The target was a transcriptional regulator protein from Rhizobiaceae, possibly a single domain of it: MKTDTKRAIGRSPAVSILSDREIRCLQLVAEGMRSDEAANALVLSREEVNQALVSAQEKLEASNLMHAVSLAMLIGVIDHTDPHQPK

The starting binder was an antibody Fv with heavy and light variable domains: VH: EVQLVESGGGLVKPGGSLRLSCAASGFTFSNKYMHWVRQTPEKRLEWVATITGRLGETYFPDSVKGRFTISRDNAKNSLYLQMNSLRAEDTAVYYCARLPSIPITLNSGSDGVWGQGTTVTVSS VL: DIVMTQTPLSLSVTPGQPASISCKSSQRLVYYSGKNLLNWYLQKPGQSPQLLIYYASNRLSGVPDRFSGSGSGTDFTLKISRVEAEDVGVYYCMQIVSDPVTFGGGTKVEIK

The two are predicted to dock like this:
């Protein structure tokens, strides 16, 4: 029997820079996913996705989630296109 | 004008405790990451503590973890550092600081601002 | 921890001459979108550190254009094209890519 425990490998930076999880969550929301859809896609709990999105909003000093998505796009950490497209 | 003003430094014996305060003004404090950074007598700069904005999560290097606590009072625009079990190597000037954030290119006026510092001396 | 190594430890400069300070990191400081999360501070005598350069090459508002930052990855340079008396102090590099936040050991700049 295999128990997959999702491990938080990295600590959030002590300064306000986005973690990989936060960027991935923001990217999927920018692509139009609801948080439950993003949770399924990332194999995370809904709570983990919500915590990452709240933490991302804090780090971006955003007023709300949509403002956080806009700021993340402006500074280039996410975009509205598939980030996995080759070249 | 963005200002950070530290207070509470002093002379304390090893094993003692001290509480530092930082008064912030001129920016929206409640959603900002705040930091303590210290400068040793040898002029080395060392990060000491971070507290996040609304969630209030805290982070420390191993050198002070378990001995220092950081807190904030958003209603008073104040940041605190509780230092316990002080050691001689904790002797430093302690700065309250805003370190650069990732949206700094959006002209945040508080990023990179440090206070004037408060001196802590731990000596027998 | 990311070790930040500054050279030289000190620098004596004739007024009006250029100065160059190196900062090398033990790990790459490249973040998403190609930004290098390396900052430069100046601590003038009797003052607290003040931010000069963020993201390796961007001058903070109000910093004179004789200061320029360059470099990427692990190798970074701060240049002062013509050193003036008010540029005296200790210069520090700082990385914000990962915990713990770490600083270079400092470079003291003096006027001859």
């Amino acid at each position: 029997m295999k128990t997959d425990t999702k491990r938080a490998i990295g600590r959030s930076p002590a300064v306000s820079i986005l973690s990989d999880r936060e960027i991935r969550c923001l990217q999927l929301v920018a692509e139009g996913m609801r948080s439950d859809e993003a949770a399924n896609a990332l194999v995370l709990s809904r709570e983990e996705v919500n915590q990452a999105l709240v933490s991302a909003q804090e780090k971006l000093e955003a007023s709300n989630l949509m403002h956080a998505v806009s700021l993340a796009m402006l500074i280039g950490v996410i975009d509205h296109t598939d980030p996995h497209q080759p070249k | 004008e963005v200002q950070l003003v530290e207070s509470g430094g002093g002379l304390v014996k090893p094993g003692g405790s001290l509480r530092l305060s930082c008064a912030a003004s001129g920016f929206t404090f409640s959603n900002k990451y705040m930091h303590w950074v210290r400068q040793t007598p040898e002029k080395r700069l060392e990060w000491v503590a971070t507290i996040t904005g609304r969630l209030g999560e805290t982070y420390f290097p191993d050198s002070v973890k378990g001995r220092f606590t950081i807190s904030r009072d958003n209603a008073k625009n104040s940041l605190y550092l509780q230092m316990n079990s002080l050691r001689a190597e904790d002797t430093a000037v302690y700065y309250c600081a805003r370190l650069p954030s990732i949206p700094i290119t959006l002209n945040s006026g508080s990023d990179g601002v440090w206070g004037q510092g408060t001196t802590v001396t731990v000596s027998s | 921890d990311i070790v930040m190594t500054q050279t030289p430890l000190s620098l004596s400069v004739t007024p009006g001459q250029p100065a160059s300070i190196s900062c090398k990191s033990s790990q790459r400081l490249v973040y998403y979108s190609g930004k290098n999360l390396l900052n430069w501070y100046l601590q003038k005598p009797g003052q607290s550190p003040q931010l000069l350069i963020y993201y390796a090459s961007n001058r903070l508002s109000g910093v004179p254009d004789r200061f320029s930052g360059s470099g990427s990855g692990t190798d970074f340079t701060l240049k002062i094209s013509r050193v003036e008396a008010e540029d005296v102090g200790v210069y520090y590099c700082m990385q914000i890519v990962s915990d713990p936040v770490t600083f270079g050991g400092g470079t003291k700049v003096e006027i001859k």

The site joined a target loop, Ser12 to Leu18, with two nearby surfaces: the charged Glu58, Lys59 and Glu61, and the hydrophobic Leu60, Leu71, Leu74 and Ile75. Heavy CDR-H1 and CDR-H2 faced the charges, CDR-H3 covered the hydrophobic patch, and light CDR-L1 and CDR-L3 lay along the loop.

Binder residues are marked heavy or light and numbered sequentially along each chain. All structures and effects on binding were a prediction model's estimates, not measurements.

## Variant 1: heavy P103I, light I96Q

With heavy P103I and light I96Q in place, predicted binding was stronger than for the starting design. In CDR-H3, isoleucine kept proline's contact with target Leu60 and also reached Glu61. In CDR-L3, glutamine exchanged packing against target Val15 for a backbone hydrogen bond to Ser12. The binder shifted, and heavy Lys32 gained a salt bridge to target Glu61. Neither substitution could be credited alone, and both passed into the parent, the design on which the next variant was built.

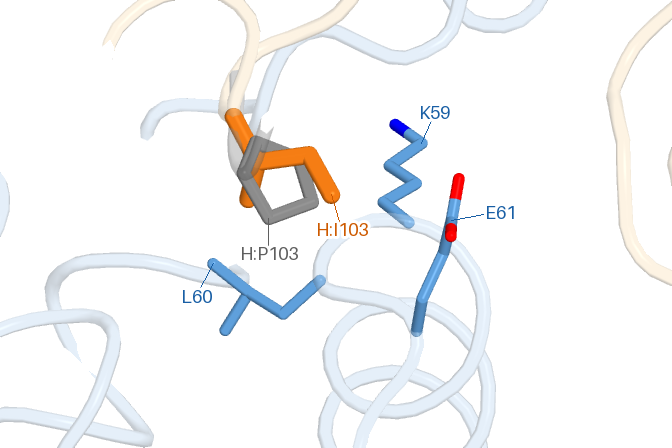
Heavy P103I, with the old side chain gray, the new one orange, and target Lys59, Leu60 and Glu61 blue. Throughout, dashed lines are the polar contacts of just the one model drawn; the text follows the consensus of the predictions, so the two can differ.

## Variant 2: light V30D

For light V30D, the predicted verdict was neutral. This CDR-L1 position lost its backbone hydrogen bond with target Ala8, while light Gln96 picked up target Val15. The bond may have been dispensable, or its loss offset. The parent was kept.

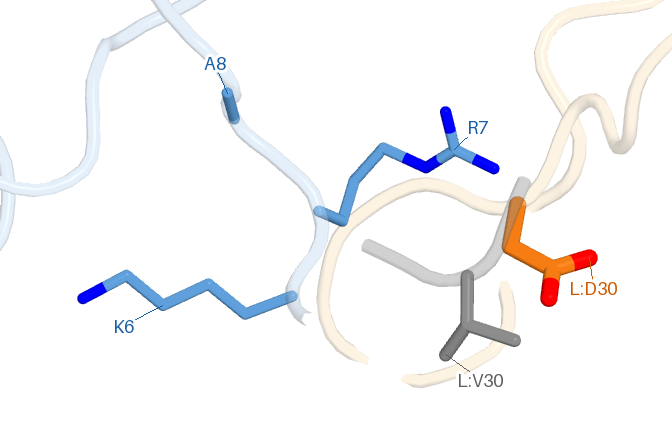
Light V30D beside target Lys6, Arg7 and Ala8.

## Variant 3: heavy L106W

The call for heavy L106W was that modelled binding stayed flat. Leucine in CDR-H3 had rested against target Leu74 and Ile75, whereas tryptophan met Leu71 and Leu74. The larger ring apparently just traded one hydrophobic neighbour for another, and it was not retained.

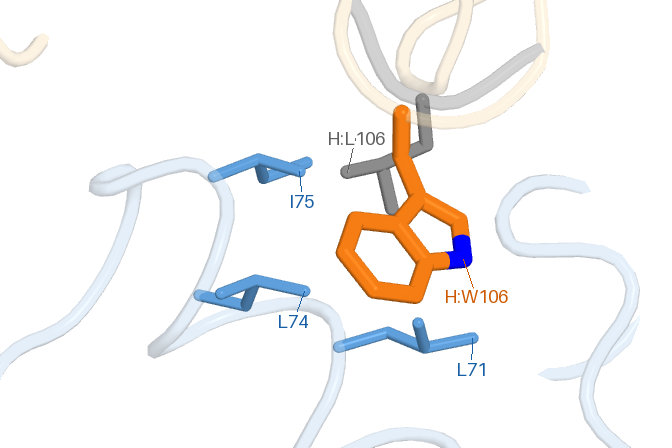
Heavy L106W with target Leu71, Leu74 and Ile75.

## Variant 4: heavy L99F

With heavy L99F, computed binding was stronger than for the parent. Both side chains at this CDR-H3 position only grazed target Val15. Elsewhere, heavy Gly53 lost a backbone hydrogen bond to target Glu58, and light Asp99 stopped packing against target Ala14. The contacts did not explain the gain, but heavy Phe99 was carried forward.

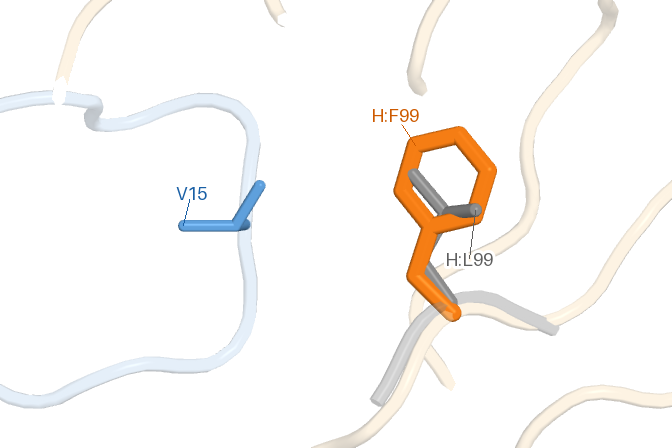
Heavy L99F beside target Val15.

## Variant 5: heavy Y59V, heavy I103M

Heavy Y59V with heavy I103M was judged a predicted loss. Valine in CDR-H2 still touched target Pro13 and Ala14, and methionine in CDR-H3 added target Leu71 to Leu60 and Glu61. Valine's smaller surface or methionine's flexibility might have outweighed that extra reach. Neither was kept.

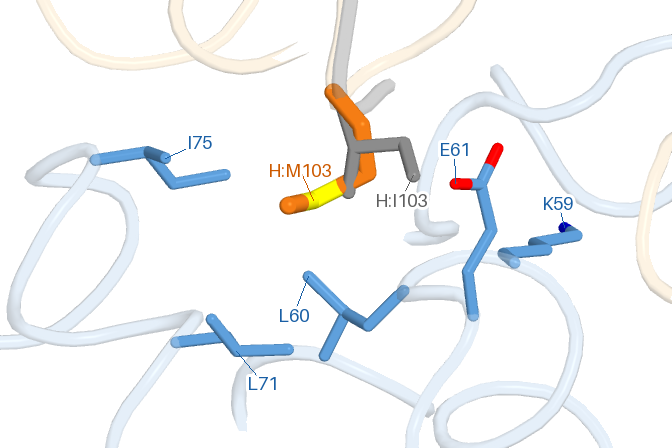
Heavy I103M with target Leu60, Glu61 and Leu71.

## Variant 6: heavy Y33M, heavy T50W

For heavy Y33M with heavy T50W, expected binding went down. The CDR-H1 tyrosine had spanned target Ala14 to Ser16, Glu58 and Lys59, but methionine reached only Val15. Tryptophan in CDR-H2 also met target Val15, giving up threonine's packing and hydrogen bond at Ala14. The binder moved, and heavy Trp47 and Tyr59 lost that alanine too, suggesting a poorer fit around the loop. The parent stood.

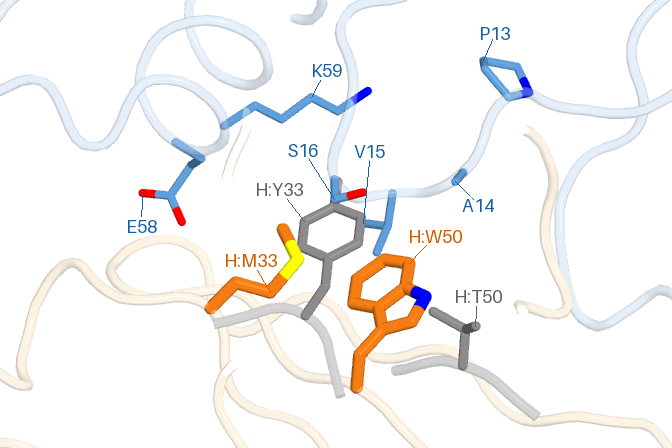
Heavy Y33M and T50W with target Pro13 to Ser16, Glu58 and Lys59.

## Variant 7: light Y31N

With light Y31N in place, predicted binding was weaker than for the parent. The CDR-L1 tyrosine had lain against target Gly10 and Ile17 and hydrogen-bonded to the Leu18 backbone. Asparagine made no lasting contact, and hydrogen bonds to target Ser12 and Ala14 disappeared elsewhere. A looser hold on the loop was the likely cost, and the substitution was dropped.

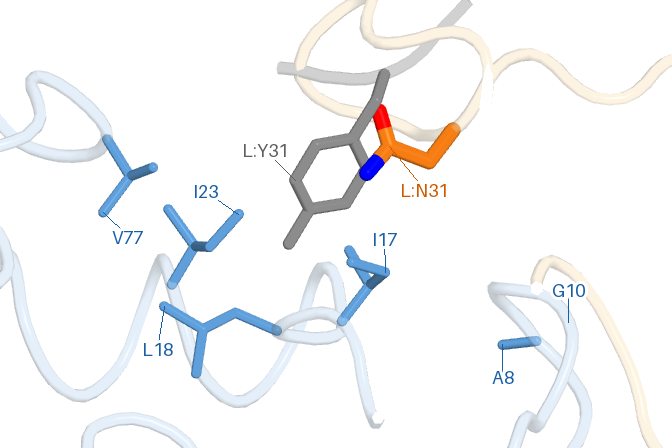
Light Y31N near target Gly10, Ile17 and Leu18.

## Variant 8: light Y32F

The computed verdict on light Y32F was a loss. This CDR-L1 tyrosine had hydrogen-bonded to target Asp20 while touching Arg7, Ile9, Ile23 and Val77. Phenylalanine met only target Gly76 and Val77. Since the two side chains differ by just a hydroxyl, that group probably helped position the ring. Tyrosine stayed.

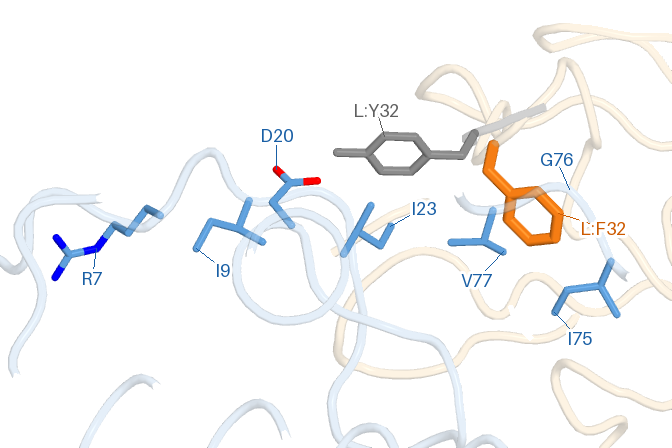
Light Y32F with target Arg7, Ile9, Asp20, Ile23, Gly76 and Val77.

## Variant 9: heavy Y33M, heavy I102T

The call for heavy Y33M with heavy I102T was a fall in modelled binding. The CDR-H3 isoleucine had touched target Ile17, Leu18, Lys59, Leu60 and Ile75 and shared a backbone hydrogen bond with Ser16. The smaller, polar threonine kept only target Ile17, and methionine only Val15 and Ser16. The pose changed, and heavy Lys32 lost its salt bridge. Both positions had stopped linking the loop to the neighbouring helices, so either could have been responsible. Both were discarded.

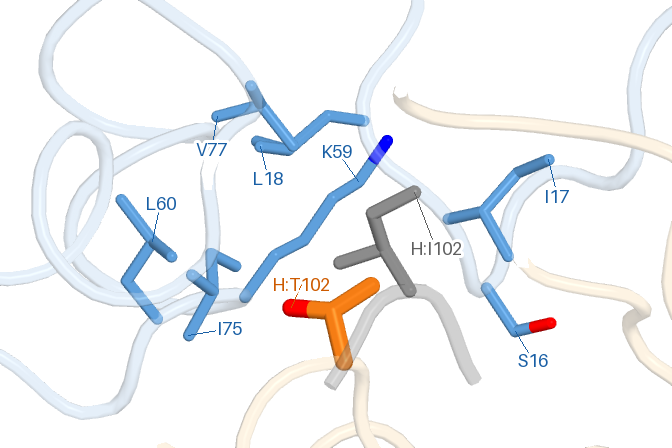
Heavy I102T with target Ser16 to Leu18, Lys59, Leu60 and Ile75.

## Variant 10: heavy T50M, heavy T105Y

With heavy T50M and heavy T105Y, binding was expected to be weaker than for the parent. Methionine touched target Val15 and Ser16 but lost threonine's hydrogen bond to the Ala14 backbone. In CDR-H3, threonine had merely brushed target Ile75, and tyrosine found no stable partner. As in variant 6, the binder shifted and shed contacts with target Ala14, hinting that bulk at heavy position 50 crowded the loop. The parent was unchanged.

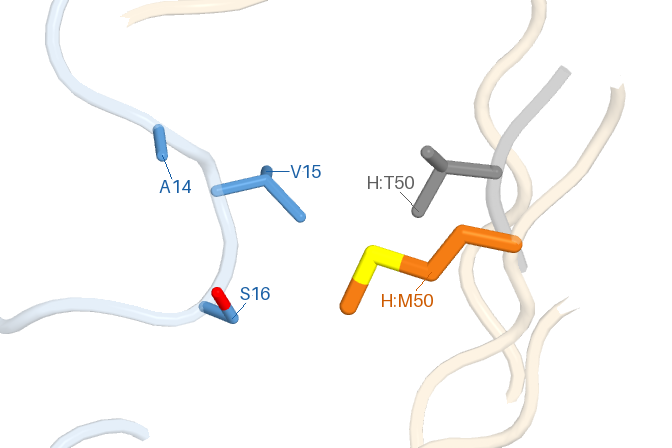
Heavy T50M beside target Ala14, Val15 and Ser16.

## Variant 11: light Y32E, light D99R

Light Y32E with light D99R came out as a predicted loss. Glutamate touched target Ser19 and bonded to the Asp20 backbone, but it gave up the ring's packing and brought a negative charge near that aspartate. Arginine in CDR-L3 kept a hydrogen bond to target Ser12 and extended to Pro13 and Ala14 as the binder moved. Repulsion and lost packing plausibly outweighed these additions, and the pair was set aside.

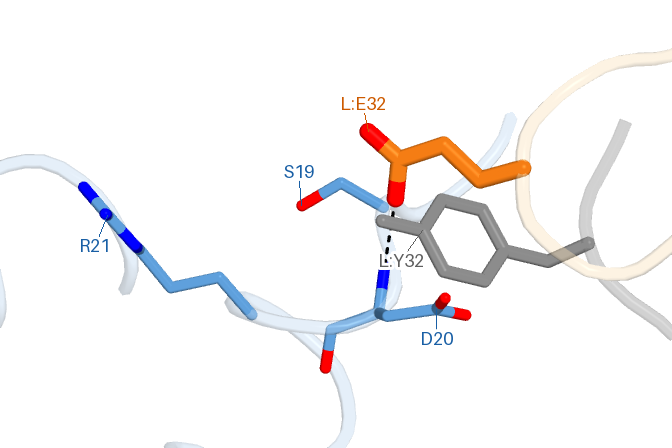
Light Y32E near target Ser19, Asp20 and Arg21, with the old binder laid onto the new pose.

## Variant 12: light D99E

For light D99E, computed binding was down. Aspartate had both packed against and hydrogen-bonded to target Ser12, whereas glutamate held it only backbone to backbone. Heavy Thr50 and Ile102 also lost their hydrogen bonds to the loop. With charge unchanged, side-chain length seemed to matter, and aspartate remained.

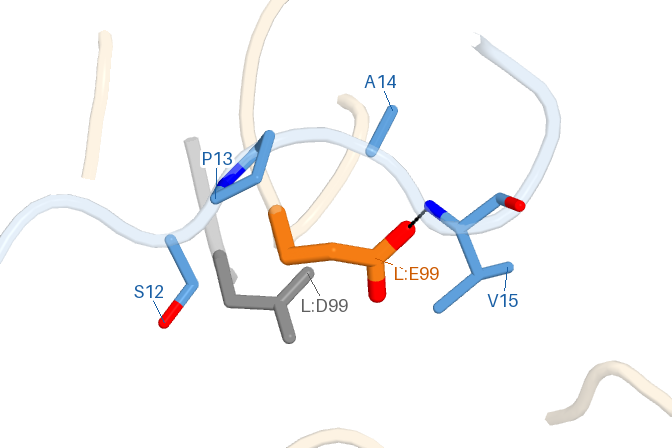
Light D99E alongside target Ser12 to Val15.

## Variant 13: heavy Y33I, light Y31D

With heavy Y33I and light Y31D in place, predicted binding was stronger than for the parent. Heavy Ile33 kept only target Lys59 of the tyrosine's partners, but added Pro13 and Glu61, with a backbone hydrogen bond to the latter. Light Asp31 lost target Gly10 and Leu18 yet retained Ile17, which asparagine had not.

The binder settled differently. Heavy Asn31 bonded to the target Glu61 backbone, heavy His35 met target Ala14, and heavy Thr50 met target Pro13, although the heavy Lys32 salt bridge and heavy Thr50 hydrogen bond were lost. The gain may have come from this rearrangement as a whole. Both substitutions entered the parent.

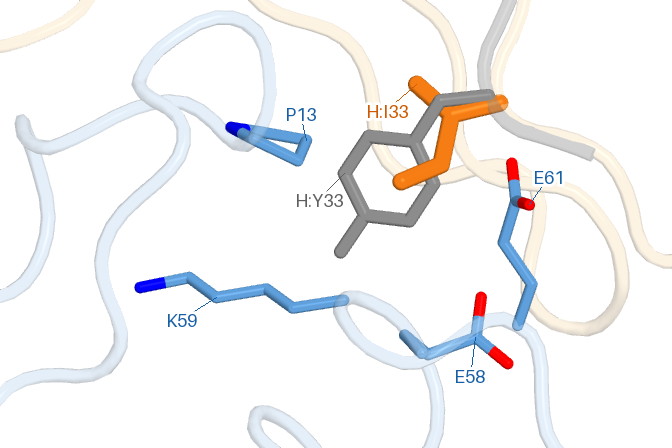
Heavy Y33I with target Pro13, Glu58, Lys59 and Glu61, with the old binder laid onto the new pose.

## Variant 14: light Q96W, light V97L

The modelled verdict on light Q96W with light V97L was a loss. Glutamine had by now formed hydrogen bonds with the backbone of target Ala14 and Ser16, while tryptophan only leaned against Ser16. Next to it, leucine scarcely reached target Ile17, against which valine had packed. The larger side chains perhaps prevented a close fit to the loop, and neither was retained.

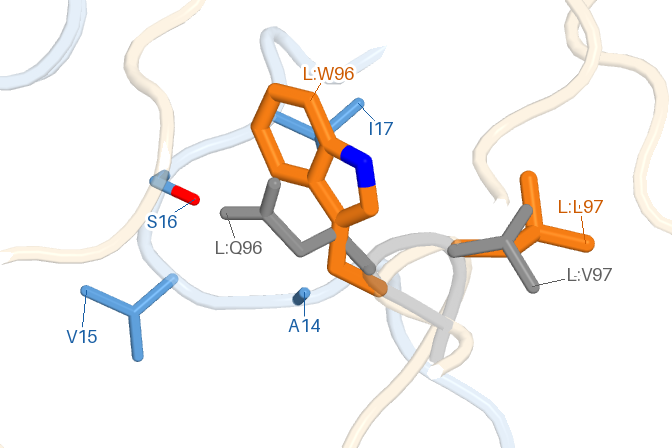
Light Q96W and V97L beside target Ala14 to Ile17.

## Variant 15: light D31R, light D99E

The call for light D31R with light D99E was lower predicted binding. Arginine still touched target Ile17. Glutamate, in an altered pose, exchanged aspartate's hydrogen bonds to target Ser12 and contact with Val15 for packing against Pro13. This echoed variant 12, although the charge reversal at light position 31 could also have contributed. The parent was kept.

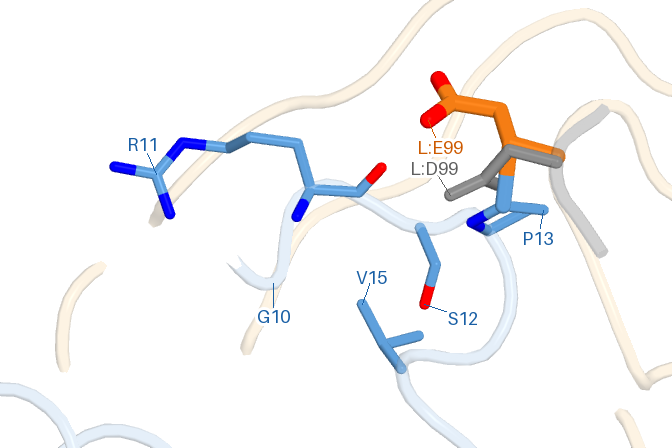
Light D99E near target Ser12, Pro13 and Val15.

## Variant 16: heavy I102W, light D99I

With heavy I102W and light D99I, computed binding was far weaker than for the parent. Heavy Ile102 had spanned target Ser16 to Leu18, Lys59 and Leu60, but tryptophan reached only Val15 and Ser16. Light Ile99, lacking a polar side chain, lost the hydrogen bonds to target Ser12 and touched Ala14 instead. The binder shifted, probably because two anchors were disturbed at once, and the pair was rejected.

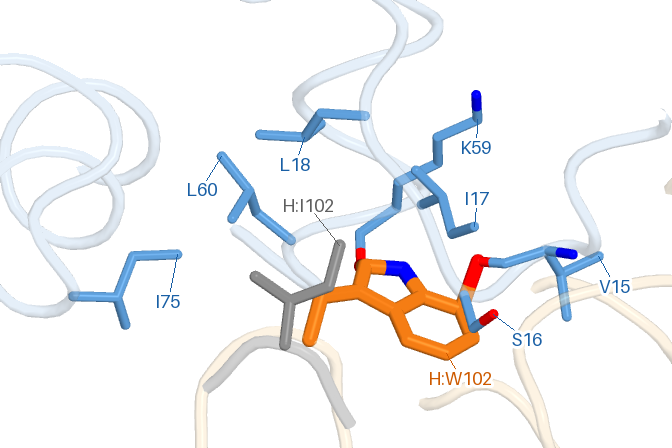
Heavy I102W with target Val15 to Leu18, Lys59 and Leu60.

## The resulting design and the target's preferences

Variant 13 was the best overall, with predicted binding far stronger than at the start and a confidently modelled interface. It carried heavy Y33I, L99F and P103I with light Y31D and I96Q: VH: EVQLVESGGGLVKPGGSLRLSCAASGFTFSNKIMHWVRQTPEKRLEWVATITGRLGETYFPDSVKGRFTISRDNAKNSLYLQMNSLRAEDTAVYYCARFPSIIITLNSGSDGVWGQGTTVTVSS VL: DIVMTQTPLSLSVTPGQPASISCKSSQRLVDYSGKNLLNWYLQKPGQSPQLLIYYASNRLSGVPDRFSGSGSGTDFTLKISRVEAEDVGVYYCMQQVSDPVTFGGGTKVEIK

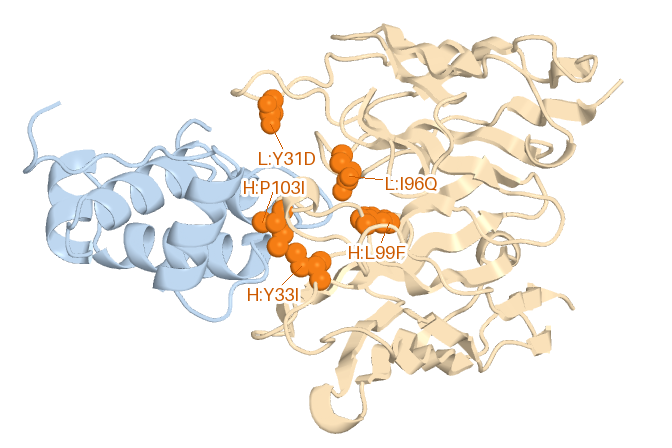
The whole final complex, with the target pale blue, the binder pale orange and side chains that differ from the start as orange spheres.

The predictions favored a binder that held the target's Ser12 to Leu18 loop and the adjacent helices together. Heavy Ile102 linked the two with a medium-sized hydrophobic side chain, while heavy Ile103 and Leu106 covered target Leu71, Leu74 and Ile75. Around target Glu58 and Glu61, CDR-H2 and heavy Asn31 and Ile33 supplied hydrogen bonds, and heavy Arg98 a salt bridge.

Along the loop, single substitutions supported a short aspartate at light 99, tyrosine with its hydroxyl at light 32, and phenylalanine at heavy 99, which finally rested against target Ala14. Evidence drawn mostly from pairs pointed less firmly to a small threonine at heavy 50, a hydrogen-bonding glutamine at light 96, and isoleucine at heavy 33 combined with aspartate at light 31.

The predictions argued against lengthening light 99, removing the hydroxyl at light 32, or letting light 31 lose touch with target Ile17. Though seen only in pairs, bulk at heavy 50 or light 96, methionine at heavy 33, a polar or oversized residue at heavy 102, and an acid beside target Asp20 were also disfavored.